# Mutating a minibinder against mobile mystery protein B

The target is mobile mystery protein B from Enterobacterales, or possibly one domain of it.

Target sequence: MFNKTWEWAGHLRQKEVNIGNTPPHMISTQVRNILDNVRFWVENETFPVDEICLRLHRDIVWVHPFPNGNGRHSRIFCDALRVVLGSGFFTWGNAGNDLVSPDQHRKAYIDALRDADRGQYARLIIFATLS

The starting design is a 66-residue minibinder that meets the target with two helices.

Starting sequence: SSREKLVQKLFKEMYDLYKDDVYEYRKDYAYDDDGDADDVDEEVRIAANVIIEIKRFLLDLFKKRQ

Predicted complex (target, then binder):
């Protein structure tokens, strides 16, 4: 059941989303910096909760710490943070909704991620919370 | 608490998915043999440590908010 939430988008490719070329020896440092930022944002209420979670998601996708499954694992991390902060899982655009095709659903996600790479999280928040 | 148990369950499921990803990655590496075996082991170790570090962070954050 939970696997459907995280597997629907397939693999994120460098041609589709912004993936940094973080060298292996810097991955731990970059992840630590990301988590320090999340702690700061939570403690100071710098952004709304949903934006904090999606910033974690985008930043992990960019660091690309896994040989495979970066999108899936990053969505799991994001949902886990949202649970910790008092909410539940994102709907991630309600995959399996009869209103849009799987291709349209994935395209909406990728477009929203591209906005987030430019610092604009509004579309990703709308996509992830769509019921 | 039920939220802490849910986080632990999510990370157990994520580890199961990660193990499958590592199995497929090592299978592809052995089949293709383009890289250094020590580099593959380091990549796998780094990824596992990322999962562990994020889990610890989330559980610590949860505790501090209780």
């Amino acid at each position: 059941m939970f696997n459907k939430t995280w597997e629907w988008a397939g693999h994120l490719r460098q041609k589709e989303v912004n993936i940094g070329n973080t060298p292996p020896h810097m991955i731990s440092t970059q992840v630590r910096n990301i988590l320090d930022n999340v702690r700061f944002w939570v403690e100071n209420e710098t952004f709304p909760v949903d934006e904090i979670c999606l910033r974690l998601h985008r930043d992990i996708v960019w660091v690309h710490p896994f040989p495979n499954g970066n999108g899936r694992h990053s969505r799991i991390f994001c949902d886990a943070l949202r649970v910790v902060l008092g909410s539940g899982f994102f709907t991630w655009g309600n995959a399996g909704n009869d209103l849009v095709s799987p291709d349209q659903h994935r395209k909406a996600y990728i477009d929203a991620l591209r906005d987030a790479d430019r610092g604009q999280y509004a579309r990703l928040i709308i996509f992830a919370t769509l019921s | 608490s039920s939220r802490e148990k849910l986080v632990q369950k999510l990370f157990k499921e994520m580890y199961d998915l990660y193990k499958d990803d590592v199995y497929e990655y090592r299978k592809d590496y052995a089949y293709d043999d383009d890289g250094d075996a020590d580099d593959v082991d380091e990549e796998v170790r780094i990824a596992a440590n990322v999962i562990i570090e994020i889990k610890r962070f989330l559980l610590d954050l949860f505790k501090k908010r209780q």

The site is largely a hydrophobic surface formed by target helices, including Val31, Leu35, Ile76, Phe77, Ala80, Leu81, Val83 and Val84. A loop carrying Pro65, Phe66, Pro67 and Asn68 lies at one end, and Arg32, Arg39, Arg72 and His73 supply polar groups.

All structures and binding outcomes here are computed, not measured. Each round mutates the incumbent, meaning the best design so far, and is judged against it. Mutated positions always belong to the binder.

## Round 1: Asp21→Thr/Glu24→Gln/Glu43→Arg

Per the model, these mutations probably boost affinity for the target. Thr21, on the first helix, gives up aspartate's salt bridge to target Arg72 and packs against target Pro67, Asn68 and His73, while the binder's Asp20 takes over the bridge. Gln24 grazes target Asn68. On the second helix, Arg43 reaches target Pro24, where glutamate had no steady contact. Any of these could contribute, and all three mutations carry forward.

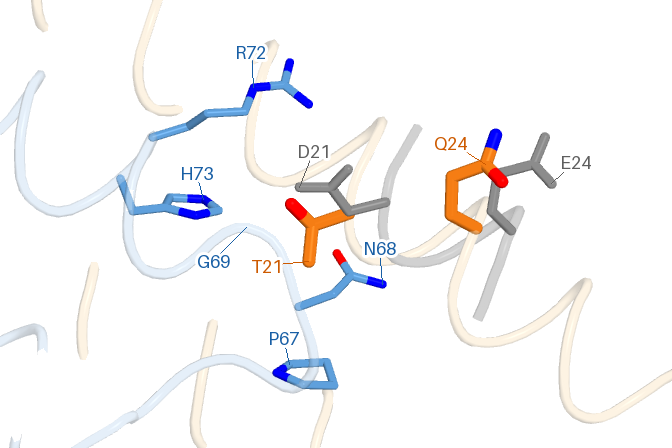
Asp21→Thr/Glu24→Gln near target Pro67, Asn68, Arg72 and His73, with old side chains gray, new ones orange and target residues blue. Throughout, dashed lines are the polar contacts of just the one model drawn; the description keeps to bonds found in a majority of the models.

## Round 2: Leu10→Phe/Glu13→Asp/Leu17→Glu/Ile54→Trp

This set appears to impair predicted binding severely. Phe10 adds target Asp79 to leucine's contacts, and Trp54 adds target Leu56 and Leu81, but large rings may crowd this surface. Glu17 forms a salt bridge with target Arg72, yet loses leucine's packing on His73 and Ile76, and the binder's Asp20 loses its own bridge. Asp13 no longer reaches the target. The incumbent stays.

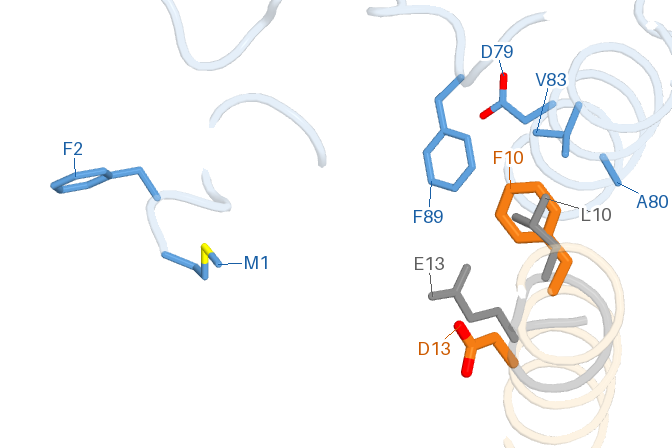
Leu10→Phe/Glu13→Asp with target Asp79, Ala80, Val83 and Phe89.

## Round 3: Asp20→Gly/Tyr25→Glu/Arg43→Lys/Leu58→Tyr

Introduced into this binder, these mutations are a predicted setback. Gly20 cannot pair with target Arg72, and Lys43 lets go of target Pro24, though Glu25 still touches target Pro67. Tyr58 keeps leucine's hydrophobic partners and hydrogen-bonds to the backbone of target Phe77. That bond may not repay the cost of burying a larger, more polar side chain. Nothing carries forward.

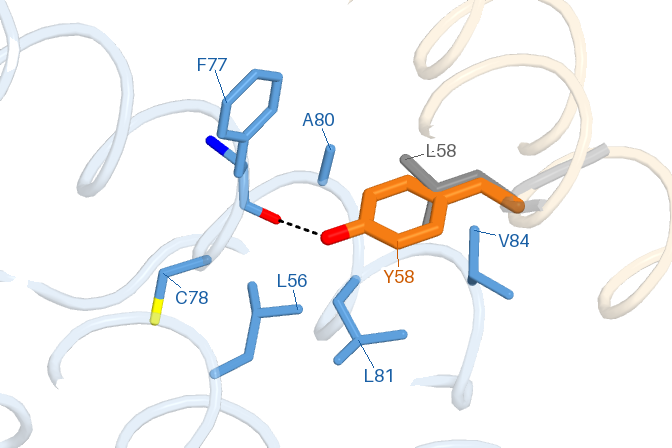
Leu58→Tyr among target Phe77, Ala80, Leu81 and Val84.

## Round 4: Arg3→Leu/Met14→Trp/Phe57→Glu

The model suggests a sharp drop in affinity. Leu3 touches target Val83 but cannot make arginine's hydrogen bonds to the target backbone. Trp14 contacts target Ile76 and Phe77 just as methionine does, so its bulk finds no new partner. Glu57 trades packing on target Val38 and Arg39 for a salt bridge to Arg39, placing a charge beside hydrophobic Leu35. The incumbent holds.

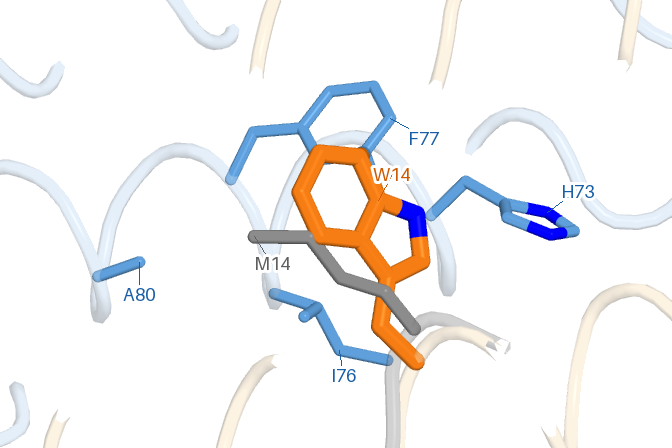
Met14→Trp beside target His73, Ile76 and Phe77.

## Round 5: Arg3→Gln/Leu17→Asn/Arg65→Leu

These mutations appear to weaken modelled binding. Gln3 loses arginine's backbone hydrogen bonds, and Leu65 only brushes the patch around target Leu85, where arginine packs. Asn17 keeps target Arg72 but loses His73 and Ile76, perhaps because a short polar side chain covers them less well than leucine. The variant is set aside.

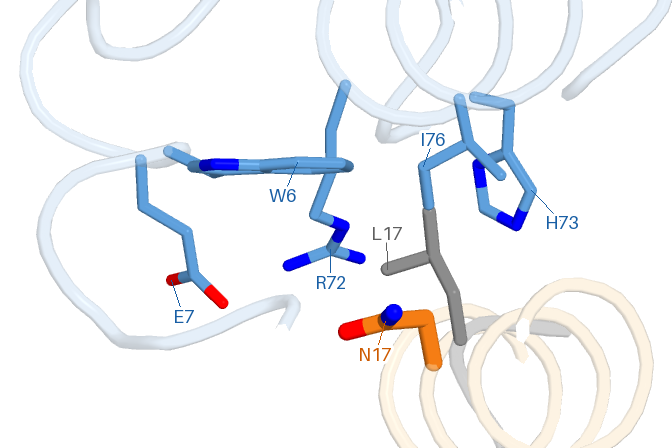
Leu17→Asn near target Arg72, His73 and Ile76.

## Round 6: Glu13→Asp/Leu17→Met/Asp20→Asn

This combination is a setback for predicted binding. Met17 retains all of leucine's target partners. Asp13 loses a faint contact with target Ile76, and neutral Asn20 drops the salt bridge to target Arg72. Nearby, the binder's Thr21 slips off target Pro67 and His73. Small losses may add up here, and the incumbent remains.

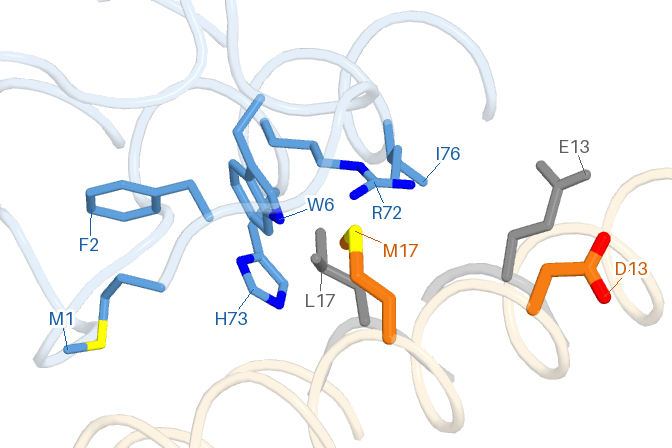
Leu17→Met/Glu13→Asp with target Arg72, His73 and Ile76.

## Round 7: Met14→Arg/Phe57→Trp/Leu61→Ala

Per the model, this trio probably lowers affinity a great deal. Arg14 keeps target Ile76 but loses Phe77, and brings a positive charge to a mostly hydrophobic patch near target Arg72, a plausible penalty. Trp57 adds target Leu81 to phenylalanine's contacts, while Ala61 scarcely reaches target Val84, which leucine covers. None is retained.

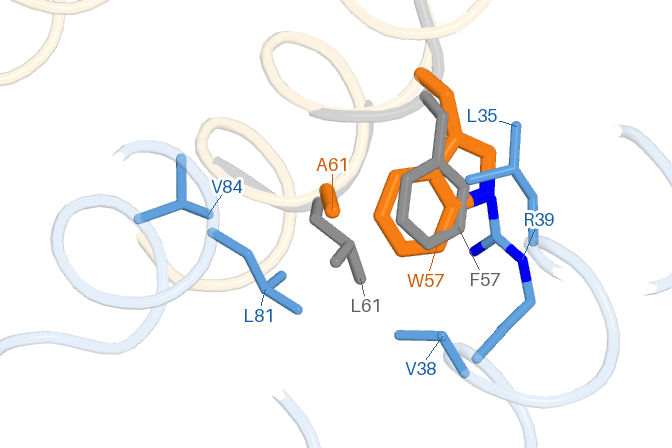
Phe57→Trp/Leu61→Ala against target Leu35, Val38, Arg39, Leu81 and Val84.

## Round 8: Asp20→Gln/Glu53→Thr/Phe57→Ala

These mutations appear to have essentially no effect on predicted binding. Gln20 and Thr53 give up salt bridges to target Arg72 and Arg32, and Ala57 keeps only target Leu35. New hydrogen bonds from the binder's Asn49 to target Ser28, and from its Arg65 to the backbone of target Leu85, may compensate. Even so, neither those bridges nor the ring at 57 looks indispensable. The incumbent stays.

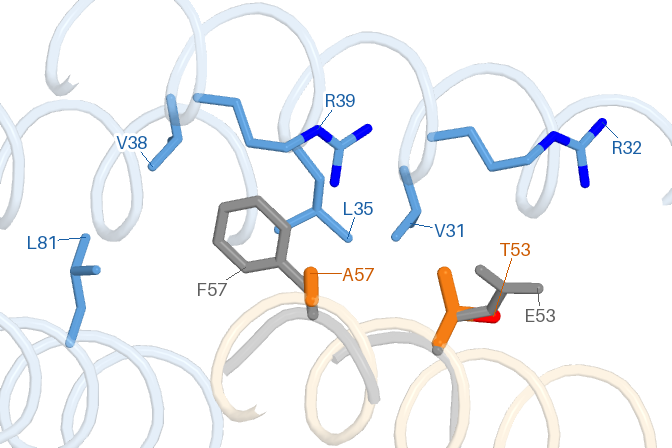
Phe57→Ala/Glu53→Thr with target Arg32, Leu35, Val38 and Arg39.

## Round 9: Leu17→Ile/Tyr25→Asp/Asp60→Leu/Phe62→Ile

In this binder, the set is a predicted step backward. Ile17 holds target Arg72 but loses His73 and Ile76, so even an isomer of leucine can pack differently. Asp25 leaves target Pro67, and Leu60 gives up a salt bridge to target Arg39 without finding a new partner. Ile62 still covers target Val84. The losses may share the blame, and the variant is dropped.

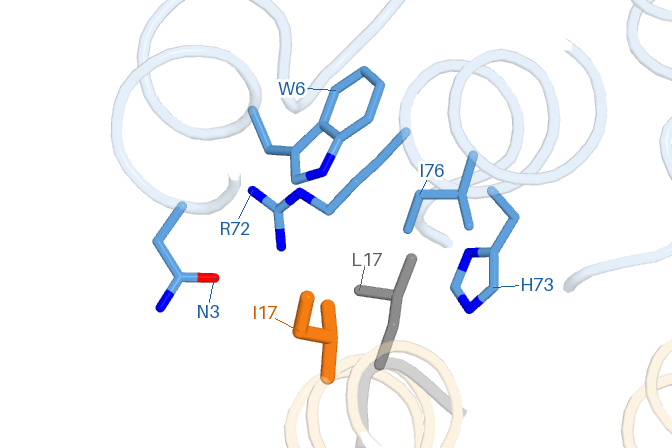
Leu17→Ile beside target Arg72, His73 and Ile76.

## Round 10: Tyr18→Phe/Gly35→Tyr/Lys64→Glu

The model indicates that these mutations probably raise affinity. Lys64 sits near the like-charged target Arg39, and glutamate turns that repulsion into a salt bridge, although it lies close to target Glu43. Phe18 packs on target Phe66, whereas tyrosine only grazes His73. Tyr35, in a binder loop, makes no steady target contact. Charge matching and aromatic packing are both plausible causes, and this variant becomes the incumbent.

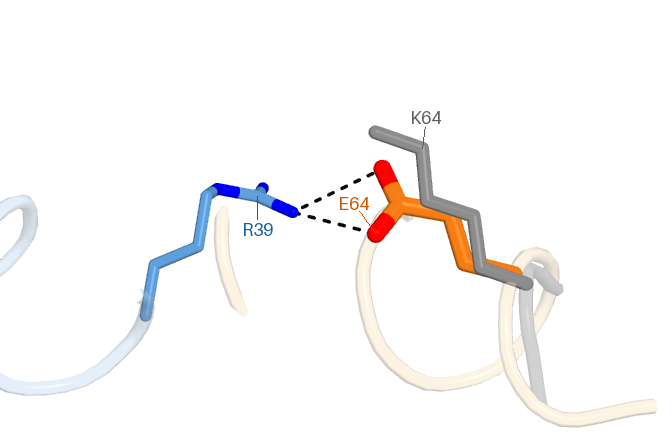
Lys64→Glu next to target Arg39.

## Round 11: Arg3→Gln/Glu13→Arg/Met14→Gln/Ile51→Ala

This set appears to improve modelled binding. Gln14 keeps methionine's packing on target His73, Ile76 and Phe77 and adds a hydrogen bond to His73, so its amide has a partner. Arg13 packs on target Ile76, which glutamate merely brushes. Ala51 still touches target Phe66, and the binder's Thr21 gains hydrogen bonds to target Asn68, perhaps through closer seating against the loop.

Gln3 exchanges backbone hydrogen bonds for packing on target Val83. It also appears in the unfavorable round 5, a reminder that a group's outcome says little about each member. All four mutations carry forward.

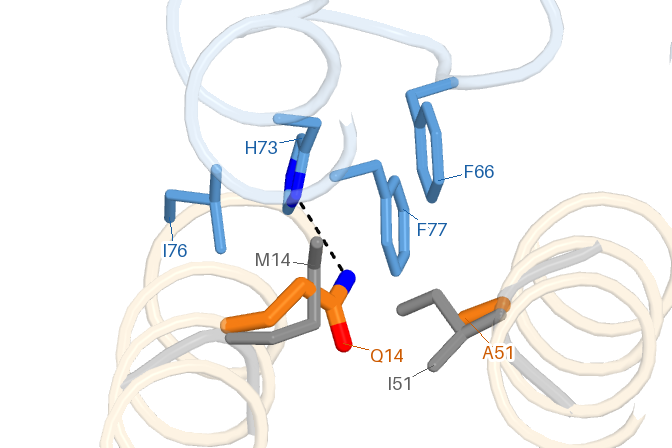
Met14→Gln/Ile51→Ala with target Phe66, His73, Ile76 and Phe77.

## Round 12: Gln14→Gly/Leu58→Asp/Phe62→Met

These mutations are a major predicted setback. The model cannot place the variant reliably, so explanations rest on the old contacts. Glycine removes the side chain that bonds to target His73 and tends to destabilize helices. Asp58 would put a charge against target Leu81, and Met62 replaces a ring resting on target Val84. The incumbent stands.

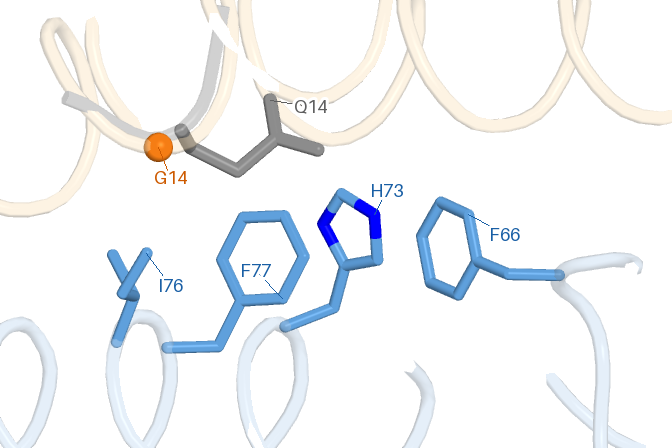
Gln14→Gly near target His73, Ile76 and Phe77, with the variant superimposed on the incumbent's pose.

## Round 13: Val7→Leu/Phe11→Tyr/Gln14→Pro/Ala47→Gln

Per the model, affinity probably falls steeply with this set. Leu7 and Tyr11 lose touch with target Val83 and Ala80, and Pro14 loses all of glutamine's contacts. Proline lacks the backbone NH that a helix needs, so distortion of the first helix is a likely cause. Gln47, on the second helix, keeps target Phe66 and adds Pro67. The variant is discarded.

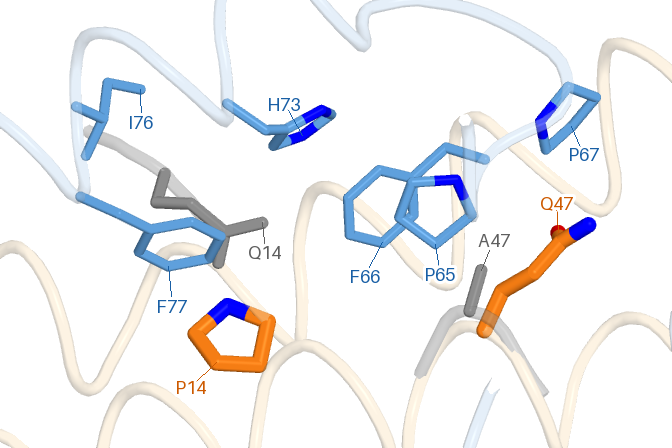
Ala47→Gln/Gln14→Pro with target Phe66, Pro67, His73 and Phe77.

## Round 14: Tyr25→Phe/Glu53→Leu/Arg65→Phe

These mutations appear to leave predicted binding about the same. Phe25 packs on target Pro67 as tyrosine does, suggesting the hydroxyl matters little. Leu53 shifts from target Leu35 to Arg32, and Phe65 keeps target Leu85 while adding Val42. Extra hydrophobicity at these edges seems tolerated but unrewarded, so the incumbent remains.

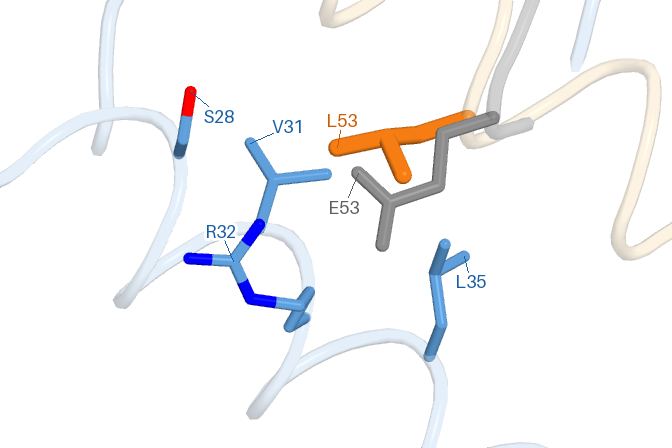
Glu53→Leu beside target Arg32 and Leu35.

## Round 15: Leu6→Tyr/Leu10→Phe/Ile54→Gln

Introduced together, these are a large setback for modelled binding. Tyr6 and Phe10 both lose target Phe89, and Phe10 trades target Asp79 for Phe77. The binder's Gln14 also loses target His73, as though the rings displace the first helix. Gln54 drops target Leu35 and sets a polar amide against Phe77, with no hydrogen bond to the target in return. Nothing carries forward.

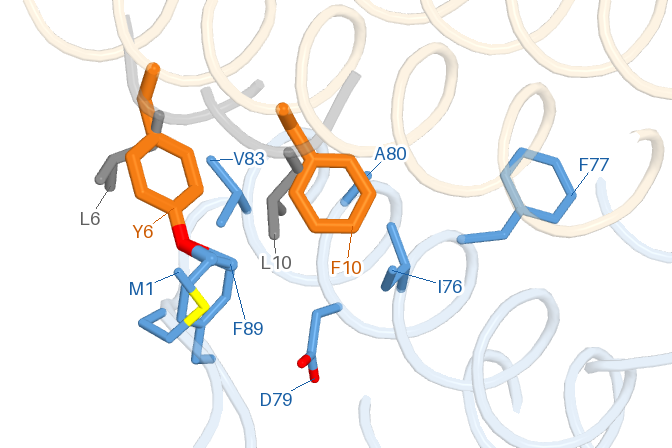
Leu10→Phe/Leu6→Tyr near target Ile76, Ala80, Val83 and Phe89.

## Round 16: Leu10→His/Arg13→Lys/Arg43→Glu/Val50→Ile

The model suggests that this combination lowers affinity. In the incumbent, Arg43 hydrogen-bonds to the backbone of target His64, Pro65 and Phe66. Glutamate cannot donate such bonds and loses contact altogether. His10 leaves target Asp79 and Ala80, while Lys13 still meets target Ile76. Ile50 gains target Ile27 and Ser28 but loses Phe66, and the binder's Thr21 loses its bonds to target Asn68. A looser grip on the loop may explain the result, and the incumbent holds.

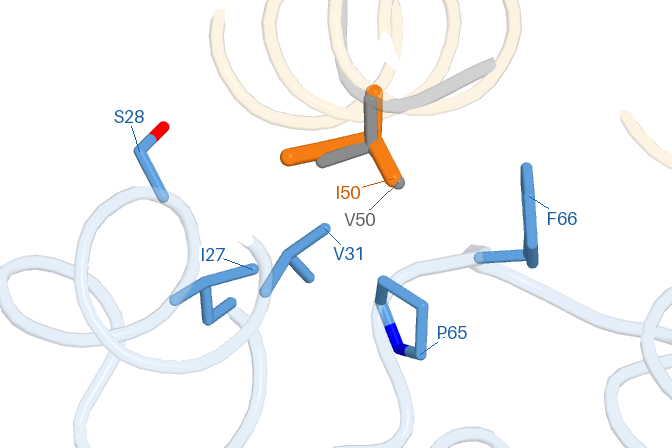
Val50→Ile among target Ile27, Ser28, Val31, Pro65 and Phe66.

## Round 17: Leu10→Tyr/Leu17→Val/Phe18→Trp/Phe57→Leu

This set appears to impair predicted binding. Trp18 and Leu57 keep their predecessors' target partners, and Val17 even adds target Ile76. Tyr10, however, loses target Ile76 and Phe89, and the binder's Leu6 also comes off Phe89. A poorly fitting ring at position 10 is again a suspect. The variant is not kept.

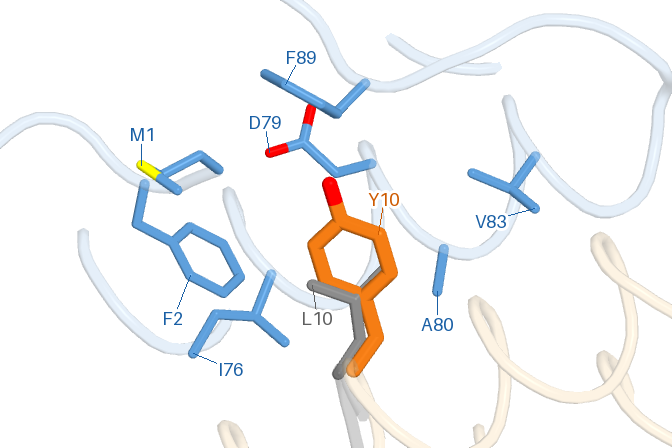
Leu10→Tyr with target Ile76, Asp79, Ala80 and Phe89.

## Round 18: Gln3→Phe/Leu10→Tyr/Thr21→Leu

In this binder, these mutations are a severe predicted setback. Phe3 adds target Val84, and Tyr10 keeps leucine's partners while hydrogen-bonding to target Asp79. Yet the binder's Leu6 and Val7 lose their target contacts, suggesting that the rings prop the helix away. Leu21 touches target Asn68 and Gly69 but forfeits threonine's hydrogen bonds to Asn68 and His73. The incumbent stays.

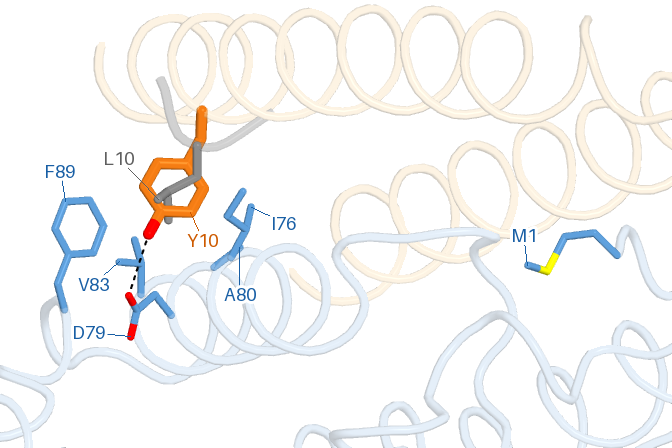
Leu10→Tyr near target Ile76, Asp79, Ala80, Val83 and Phe89.

## The resulting design

The best design is the incumbent from round 11, which also carries the mutations of rounds 1 and 10. It is predicted to bind far better than the start, with a confidently modelled interface.

Final sequence: SSQEKLVQKLFKRQYDLFKDTVYQYRKDYAYDDDYDADDVDERVRIAANVAIEIKRFLLDLFKERQ

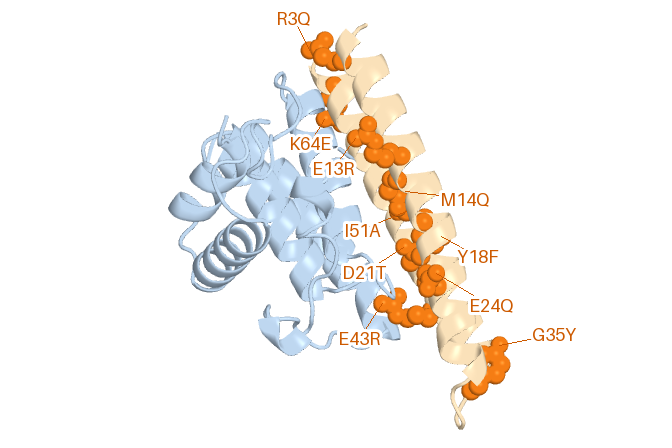
The final complex, with the target pale blue, the binder pale orange and side chains that differ from the start as orange spheres.

## What this target wants from a binder

The predictions favor an aliphatic core on the binder: Leu6 and Leu10 at target Phe89, Leu17 over target Arg72 and His73, Ile54 against target Leu35 and Phe77, and Leu58 and Leu61 on target Leu81 and Val84. Every variant replacing Leu10, Leu17, Ile54 or Leu58 fares worse, though always with other mutations present.

Around the target's loop and His73, they favor hydrogen-bonding side chains, namely the binder's Gln14, Thr21 and Arg43, with Phe18, Ala47, Val50 and Ala51 surrounding target Phe66. An acid at binder position 64 suits target Arg39. Binder positions 20, 25, 53, 57 and 65 look more forgiving, since each changes in a variant predicted to be neutral.

The predictions argue against rings at binder position 10, against tryptophan, arginine, glycine or proline at 14, and against bulky or polar replacements at 54 and 58. A new salt bridge or hydrogen bond looks most useful when the surrounding packing survives.